# Side-chain swaps in a minibinder against a DUF6817 protein

The target is a DUF6817 domain-containing protein from Oxalobacteraceae: MKTTIAPELMALLKDLNVAKFPHLHGSAQDHLLGVYEILANWGNTEEVCRGGLFHNIYGTEVFKPQAVSLTQRQAIAQVIGARAEELAFLFCVTRRVGFFDDHVDPQRATLWDEVHKCKIVVDAATIAVLMEIEIANGIEQFSPDLQLAAADARQLLLMSEWMCKQSAGRVSAAAHEDLSAVIDYMRGALAA

The starting binder has 64 residues: MRRRRFRSLEELLAYFAEFGFSPEDSIRYLVELSRGPWGLSMLYAYAYMSEEDKEEFLRRARRF

Computed backbone of the complex, before any changes:
């Protein structure tokens, strides 16, 4: 609890009712706050941290009772900031695995918007930030205390190595270091 | 020390039911949580599922 979150952000989380939604290790609110803190600890700007905090704000069909309508993007941007809202939007309408794809033009990546069925072109800085947020998202859910079956550990390791390869030199050094630590842990667990 | 939160698919669904989720809505939500690069492996890391439970989860997930 070393990072202070602005009262208007906490008020928005309360309005979204995320404390009443389950997540794998706690509430959805616990997860979102954890992502914010990881990003902050890695030295990201407030706008990136806010993008992580609200990365699922527009939701899917399952989240619709607590999800904000895409018609309200301007109102959300006024609360969390335009850049944070853009990152959250991209996170919500595209598949996160696509952030790590091999992009034809590294200066201008193309994402697929699953909601509007169209391409979104973003710059290299935006893709790097989306990778950063997704790595934080994954790490927040990871616990070294988990007792993993060997098959599950192998799959996690495989995907972690792929993320690490695709994000190398593109994400913060701290994000890279923490993802590398997860990889080392998984390799050690499989060797035991 | 925390290890696994759930010992079976049934236990996980019962937990989600406390939040008002039907079994079908729970499966849909778990599929959405598994859409990231780590996919279903993260779900399995938190919920100890026998091979039978994993097969049942995937069978229900195909109903979307």
């Amino acid at each position: 609890m070393k990072t202070t979150i602005a009262p208007e952000l906490m008020a928005l989380l309360k309005d979204l009712n995320v404390a009443k939604f389950p997540h794998l290790h706690g509430s959805a609110q616990d997860h979102l706050l954890g992502v914010y803190e990881i990003l902050a600890n890695w030295g990201n700007t407030e706008e990136v941290c806010r993008g992580g905090l609200f990365h699922n704000i527009y939701g899917t069909e399952v989240f619709k009772p607590q999800a904000v309508s895409l018609t309200q993007r301007q109102a959300i941007a006024q609360v969390i900031g335009a850049r944070a809202e853009e990152l959250a939007f991209l996170f919500c309408v595209t598949r996160r695995v696509g952030f790590f794809d091999d992009h034809v033009d590294p200066q201008r990546a193309t994402l697929w918007d699953e909601v509007h069925k169209c391409k979104i072109v973003v710059d290299a800085a935006t893709i790097a930030v989306l990778m950063e947020i997704e790595i934080a998202n994954g790490i927040e859910q990871f616990s070294p205390d988990l007792q993993l079956a060997a098959a599950d550990a192998r799959q996690l390791l495989l995907m972690s190595e792929w993320m690490c390869k695709q994000s190398a030199g593109r994400v913060s050094a701290a994000a890279h270091e923490d993802l590398s630590a997860v990889i080392d842990y998984m390799r050690g667990a499989l060797a035991a | 020390m925390r290890r696994r939160r759930f010992r079976s698919l049934e236990e996980l669904l019962a937990y989600f039911a406390e939040f008002g989720f039907s079994p079908e809505d729970s499966i849909r939500y778990l599929v959405e949580l598994s859409r990231g690069p780590w996919g279903l492996s993260m779900l399995y890391a938190y919920a100890y599922m026998s091979e039978e439970d994993k097969e049942e989860f995937l069978r229900r997930a195909r109903r979307f």

The site includes target loops around Pro22, Val62 and Ser143, and a largely hydrophobic pocket between helices, lined by Phe100, Leu156 and Met163, with Asp152 nearby. Every structure and binding outcome here is computed, and nothing has been measured. Each variant is made from, and compared with, the best design so far, called the template.

## The charged periphery

Binder Lys54, in helix 4, forms a salt bridge with target Asp152. What does Lys54Leu do?

Computed binding goes down, and the swap is dropped. The variant cannot be placed reliably on the target. Leucine has no charge to offer aspartate, so losing the bridge is the likely cause.

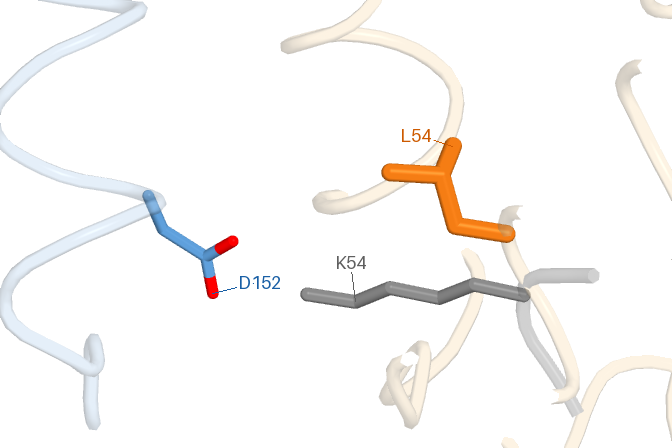
Lys54Leu beside target Asp152, with the old side chain gray, the new one orange and the target blue. Each close-up shows one of several predicted models, with close polar atoms joined by dashes; the text counts only contacts that most of the models share.

Arg2, in the binder's N-terminal tail, only grazes target His25 and Asp145. How does Arg2Lys fare?

It is predicted to be harmless, but a tie leaves the template unchanged. Lysine still brushes Asp145, and binder Ala45 meets target Leu148. Keeping the charge at so loose a contact probably changes little.

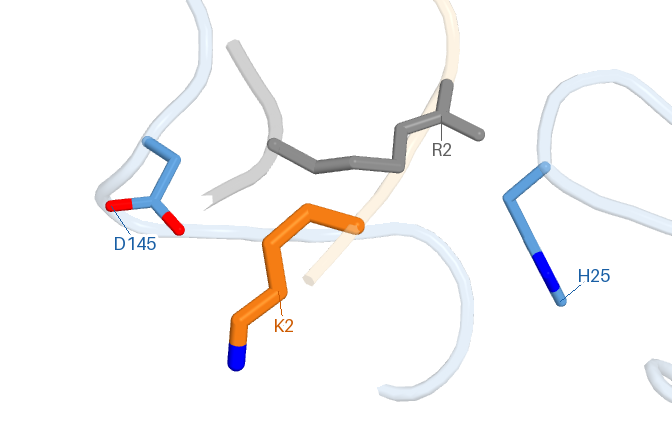
Arg2Lys with target His25 and Asp145.

## The face toward target Pro22 and Val62

In helix 2, binder Tyr29 hydrogen-bonds to the target's Pro22 backbone and rests against Pro22, Val62 and Phe63, while binder Leu33 touches target His23. What follows from Tyr29Gln+Leu33Gln?

The modelled interaction is about as strong as before. The binder shifts: its Gln29 lies against target Phe21, its Gln33 takes over the bond to Pro22, and its tail engages target Leu24, while helix 3 gives up some contacts. These gains and losses may cancel.

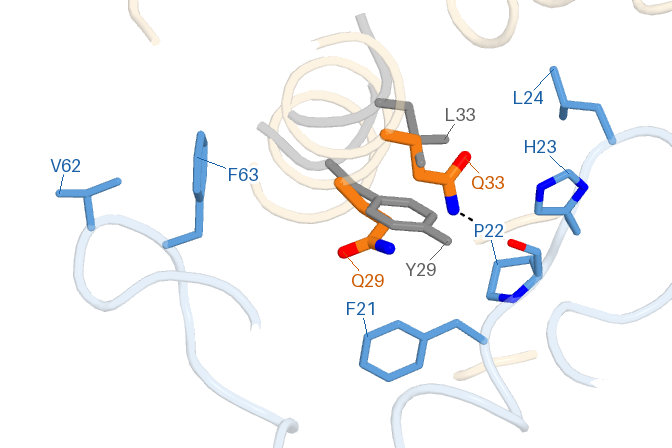
Tyr29Gln+Leu33Gln with target Phe21, Pro22, His23, Leu24, Val62 and Phe63.

The binder's own Phe21, in a loop, touches target Phe21, Pro22 and Val62. What is the effect of Phe21Met?

Computed binding holds steady. Methionine retains only the Pro22 contact, which suggests that the ring's wider reach is dispensable.

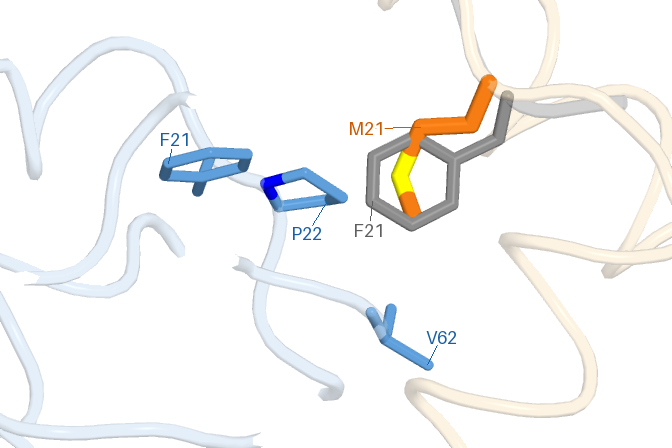
Binder Phe21Met with target Phe21, Pro22 and Val62.

Binder Arg28, in helix 2, leans on target Val62. What happens with Arg28Ala?

The swap is predicted to be tolerated. Alanine touches target Val62 and Phe63, and binder Ala45 meets target Leu146 and Leu148. This nonpolar patch apparently needs neither arginine's length nor its charge.

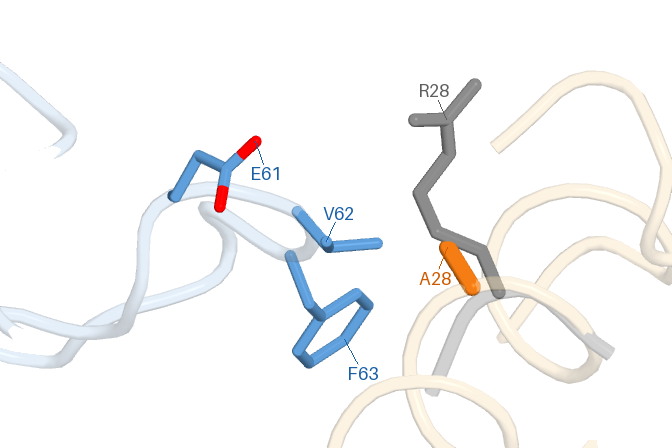
Arg28Ala with target Glu61, Val62 and Phe63.

Binder Tyr29 spans target Pro22, Val62 and Phe63, and binder Lys54 pairs with target Asp152. How does Tyr29Leu+Lys54His compare with the template?

It is predicted to destabilize the complex greatly, and no dependable bound arrangement emerges. Leucine cannot make tyrosine's hydrogen bond, and histidine is mostly uncharged at neutral pH. The earlier Lys54Leu result casts suspicion on the salt bridge, but neither of these swaps is tested alone.

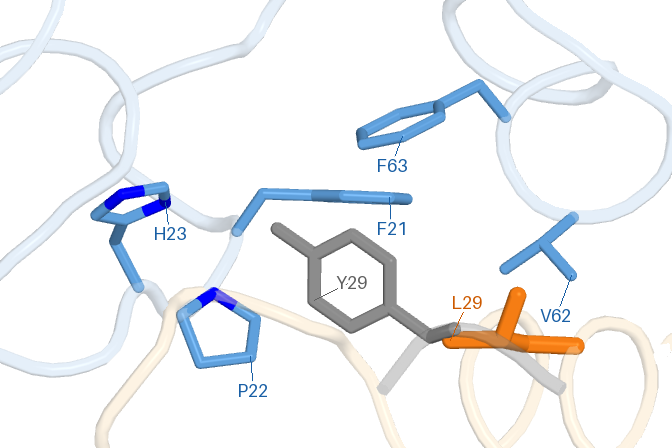
Tyr29Leu, with the variant laid onto the earlier pose, near target Pro22, Val62 and Phe63.

## The pocket and the surrounding loops

Binder Arg35, in helix 2, skims target Arg95 and Arg96. In the next loop, binder Trp38 sits among target Gly138, Phe142, Leu156, Met159, Met163 and Val182 and hydrogen-bonds to Ser160. What comes of Arg35Pro+Trp38Tyr?

Computed binding goes down sharply, leaving no trustworthy model of the contacts. Proline may distort the end of the helix, tyrosine may bury its hydroxyl unfavorably, or both.

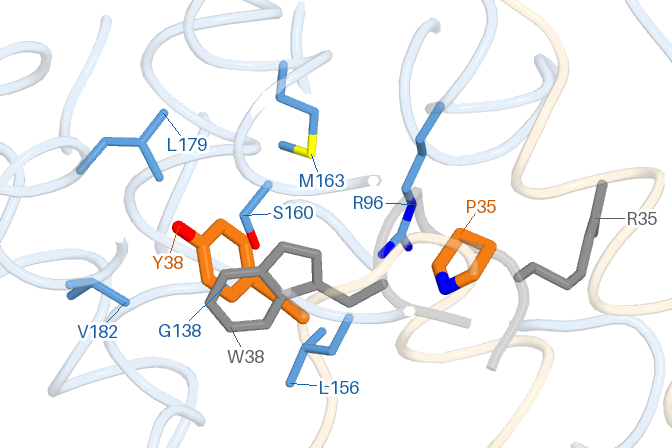
Arg35Pro+Trp38Tyr with target Arg96, Gly138, Leu156, Ser160 and Met163.

Binder Phe21 contacts target Phe21, Pro22 and Val62, while binder Arg35 lies at the fringe of target Arg95 and Arg96. What about Phe21Leu+Arg35Lys?

The pair is predicted to be harmless. Leucine settles against target Phe63, lysine stays in faint contact, and binder Leu33 leaves target His23. Both swaps preserve side-chain character, which probably explains the tie.

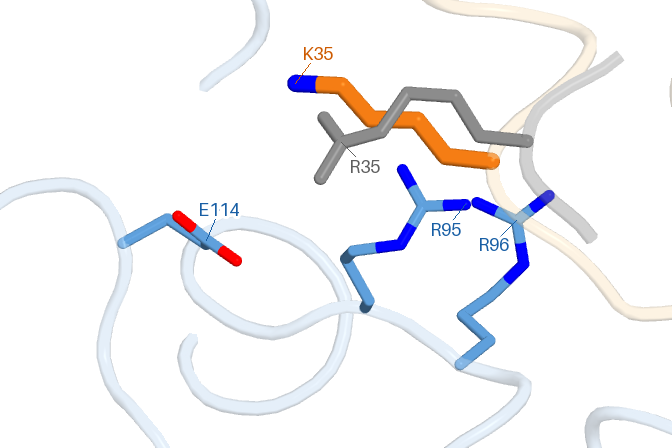
Arg35Lys with target Arg95, Arg96 and Glu114.

Met1, at the tip of the binder's tail, has no consistent partner. What does Met1Arg do?

Computed binding hardly moves. Arginine reaches target Asp30, and binder Arg3 hydrogen-bonds to the target backbone at Glu140 and Phe142, while the Phe21 residues of the two chains separate. The added contacts bring no evident benefit.

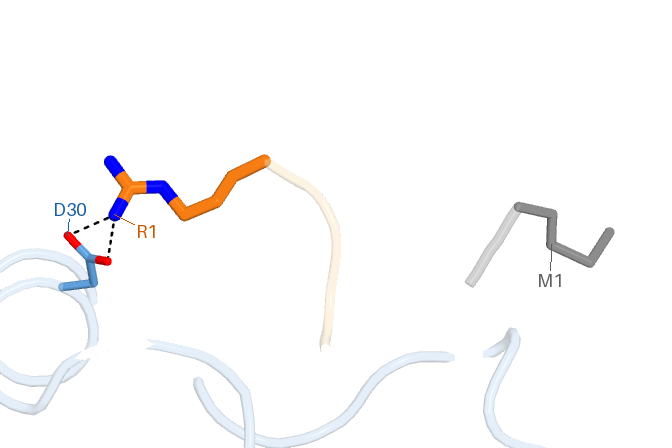
Met1Arg beside target Asp30, with the old binder laid onto the new pose.

Binder Phe16, in helix 1, lies against target Pro22. How does Phe16Val fare?

The modelled interaction keeps its strength. Valine still reaches Pro22, so a smaller hydrophobic group seems sufficient. Elsewhere, binder Tyr15 gains a hydrogen bond to the target's Gly26 backbone, and binder Trp38 loses touch with target Phe142.

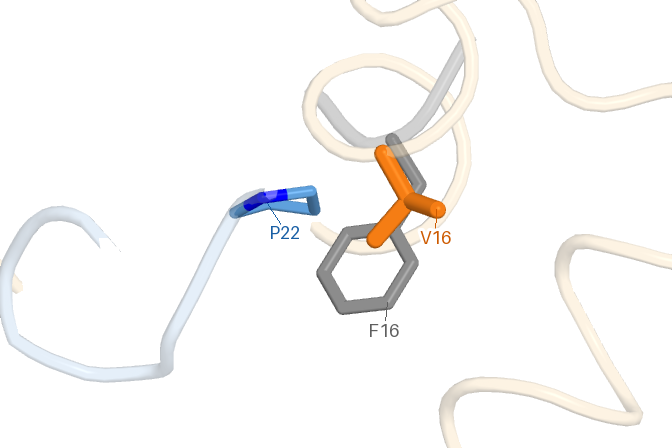
Phe16Val beside target Pro22.

Binder Trp38 fills much of the pocket and hydrogen-bonds to target Ser160. What is the result of Trp38Met?

This swap is predicted to be tolerated. Methionine touches target Gly138, Leu156 and Met163 without the hydrogen bond, suggesting that a flexible nonpolar chain can stand in for the indole. Tryptophan is thus not essential, though it remains unclear which half of Arg35Pro+Trp38Tyr does the harm.

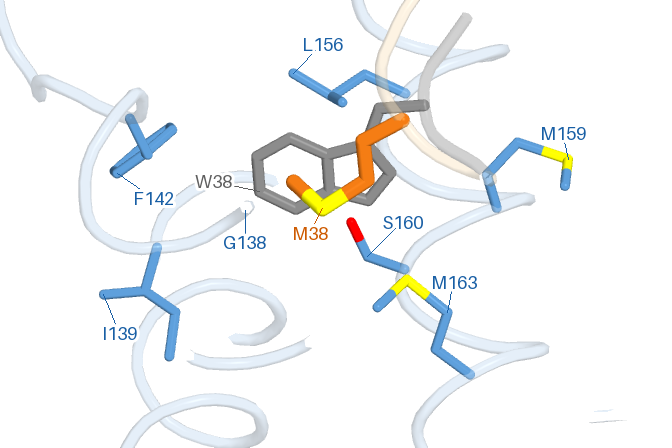
Trp38Met with target Gly138, Phe142, Leu156, Ser160 and Met163.

Binder Pro37, in the same loop, touches target Val97, Phe100, Glu134 and Met163. Binder Ser41, in helix 3, meets target Gln155 and Leu156. What happens with Pro37Val+Ser41Pro?

Computed binding goes up, and this variant becomes the template. Val37 keeps proline's partners, adds target Met159 and forms a backbone hydrogen bond to Glu134, plausibly through the amide hydrogen that proline lacks. The binder shifts, bringing its Pro41 to target Gln141, its Trp38 to target Leu179 and its tail to target Leu24, while its Met42 and Tyr46 lose contacts. A better pocket fit may explain the gain, but the credit belongs to the pair.

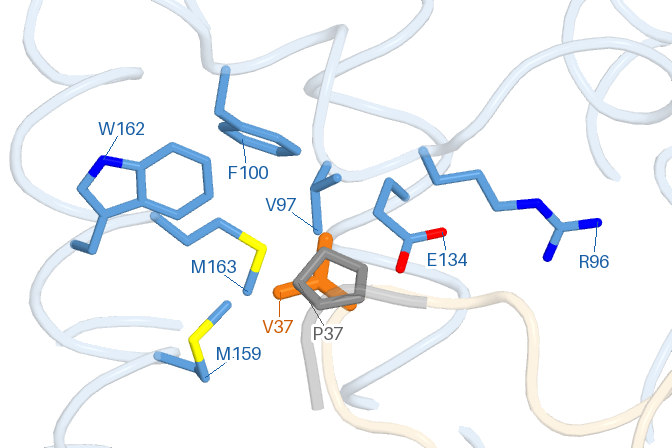
Pro37Val with target Val97, Phe100, Glu134, Met159 and Met163.

## Along the binder's helices

In helix 3 of the new template, Leu43 contacts target Leu148, Asp152 and Leu156. Binder Tyr44 rests on target Ser143 and Leu146 and hydrogen-bonds to the backbone of Gln141 and Ser143. What does Leu43Arg+Tyr44Phe do?

Computed binding stays level. Arginine forms a salt bridge with target Asp152 and a hydrogen bond with Gln155, while phenylalanine keeps Leu146 but loses the backbone bonds. Either the hydroxyl matters little or the new polar contacts compensate.

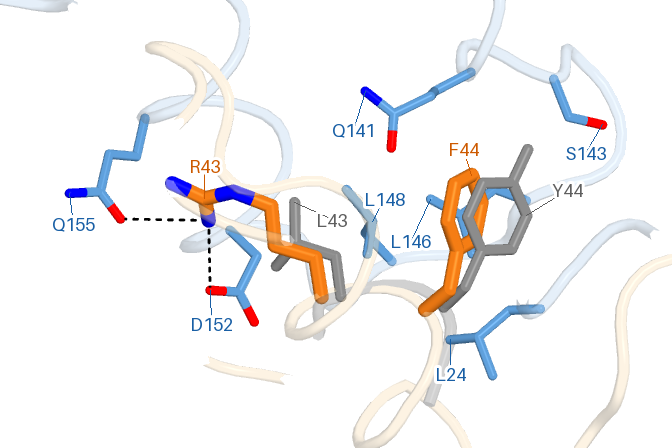
Leu43Arg+Tyr44Phe with target Gln141, Ser143, Leu146, Asp152 and Gln155.

Binder Phe16 sits on target Pro22, and binder Arg28 now touches target Glu61 and Val62. How does Phe16Trp+Arg28Ala compare?

The modelled interaction gets neither stronger nor weaker. Tryptophan stays on Pro22 and alanine on Val62, while neighboring contacts rearrange. As with the earlier swaps at these positions, size seems to matter little.

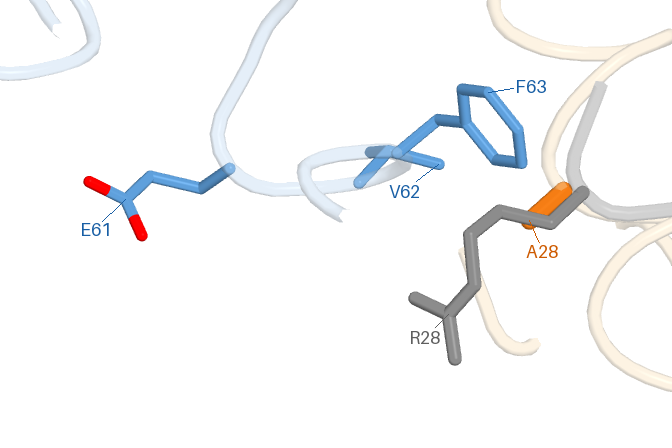
Arg28Ala near target Glu61, Val62 and Phe63.

Binder Glu32, in helix 2, lies against target Thr60. What follows from Glu32Leu?

It is predicted to be harmless. Leucine touches target Gly59 instead, and binder Phe21 trades target Val62 for Phe63. Glutamate has no salt bridge to lose here, and leucine probably finds little hydrophobic surface to cover.

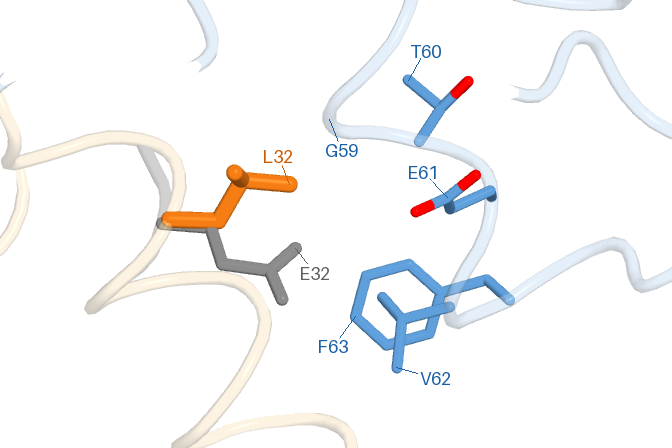
Glu32Leu beside the target stretch from Gly59 to Phe63.

Binder Arg35 now hydrogen-bonds to the target's Cys92 backbone and sits near the like charge of target Arg96. What is the effect of Arg35Glu?

Computed binding is essentially unchanged. Glutamate makes only glancing contact with Arg96. Relief from repulsion may offset the lost hydrogen bond, or neither may count for much.

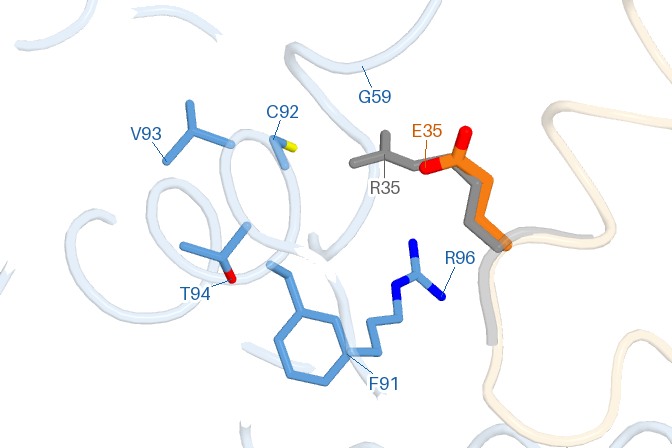
Arg35Glu with target Cys92, Arg96 and their neighbors.

## Around target Leu24

Binder Arg2, in the tail, hovers at the edge of target Leu24 and His25. What does Arg2Trp do?

The swap is predicted to stabilize the complex and is carried into the template. Tryptophan lies along target Pro22, His23 and Leu24. Binder Met1 pairs backbone to backbone with target His25, and binder Pro41 reaches Leu24, although binder Arg3 lets go of target His25 and Ser143. The broad ring likely holds the tail against this loop in a way that arginine and lysine do not.

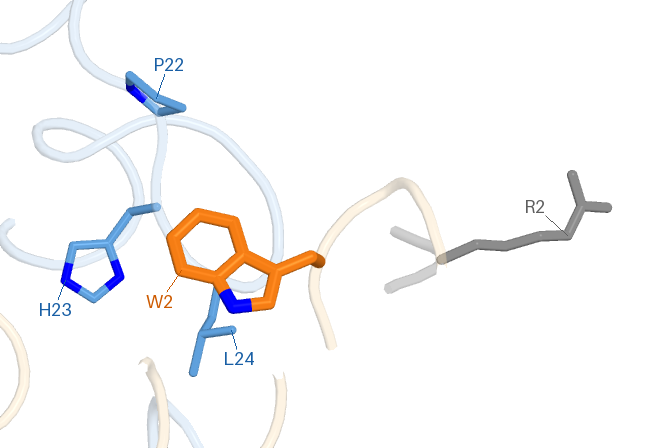
Arg2Trp with target Pro22, His23 and Leu24, with the old binder laid onto the new pose.

Binder Tyr44 now lies among target Leu24, Ser143, Leu146 and Leu148 and hydrogen-bonds to the Ser143 backbone. How does Tyr44Leu fare?

The modelled interaction gets much weaker, and the template stays. No convincing bound structure is found. Since phenylalanine is tolerated here, the missing ring is a likelier cause than the missing hydroxyl, though that comparison involves Leu43Arg and an earlier template.

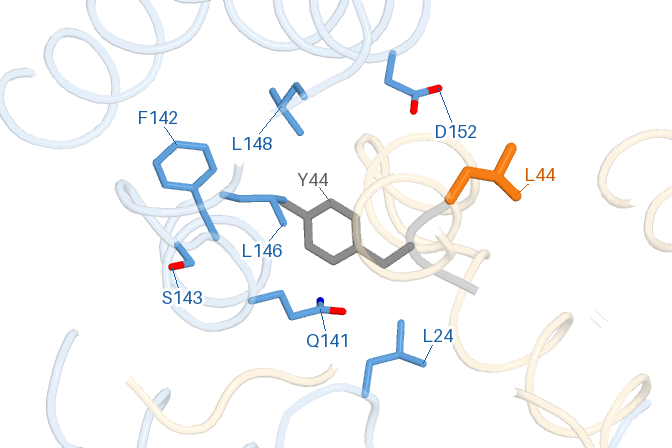
Tyr44Leu with target Leu24, Ser143, Leu146 and Leu148.

## The whole interface

The best design carries Arg2Trp+Pro37Val+Ser41Pro and is predicted to bind far better than the start, with a confidently modelled interface: MWRRRFRSLEELLAYFAEFGFSPEDSIRYLVELSRGVWGLPMLYAYAYMSEEDKEEFLRRARRF

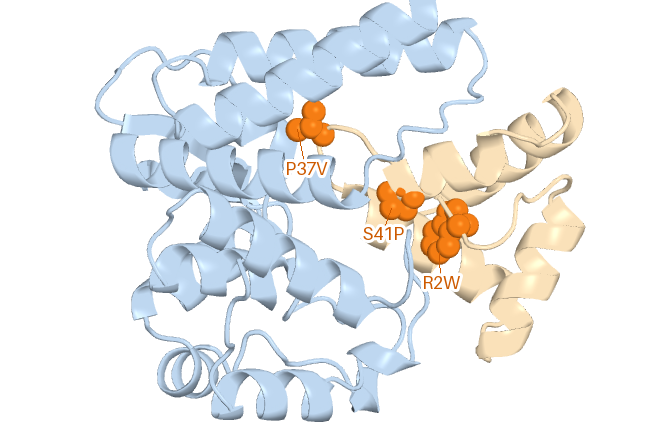
The final complex, with the target pale blue, the binder pale orange and the side chains that differ from the start as orange spheres.

The predictions favor a binder that covers the target's Pro22–Leu24 loop with tryptophan at position 2 and fills the pocket with nonpolar side chains at 37 and 38. Binder Val37 is favored together with Pro41, and either tryptophan or methionine serves at 38 in the starting design. They also favor an aromatic ring at binder position 44, against target Leu146, and lysine at 54, opposite target Asp152.

Binder positions 16 and 21 accept varied hydrophobic residues, and 1, 28, 32 and 35 tolerate changes of charge without a predicted gain. What the predictions advise against is leucine at 44 or 54, along with the combinations Tyr29Leu+Lys54His and Arg35Pro+Trp38Tyr.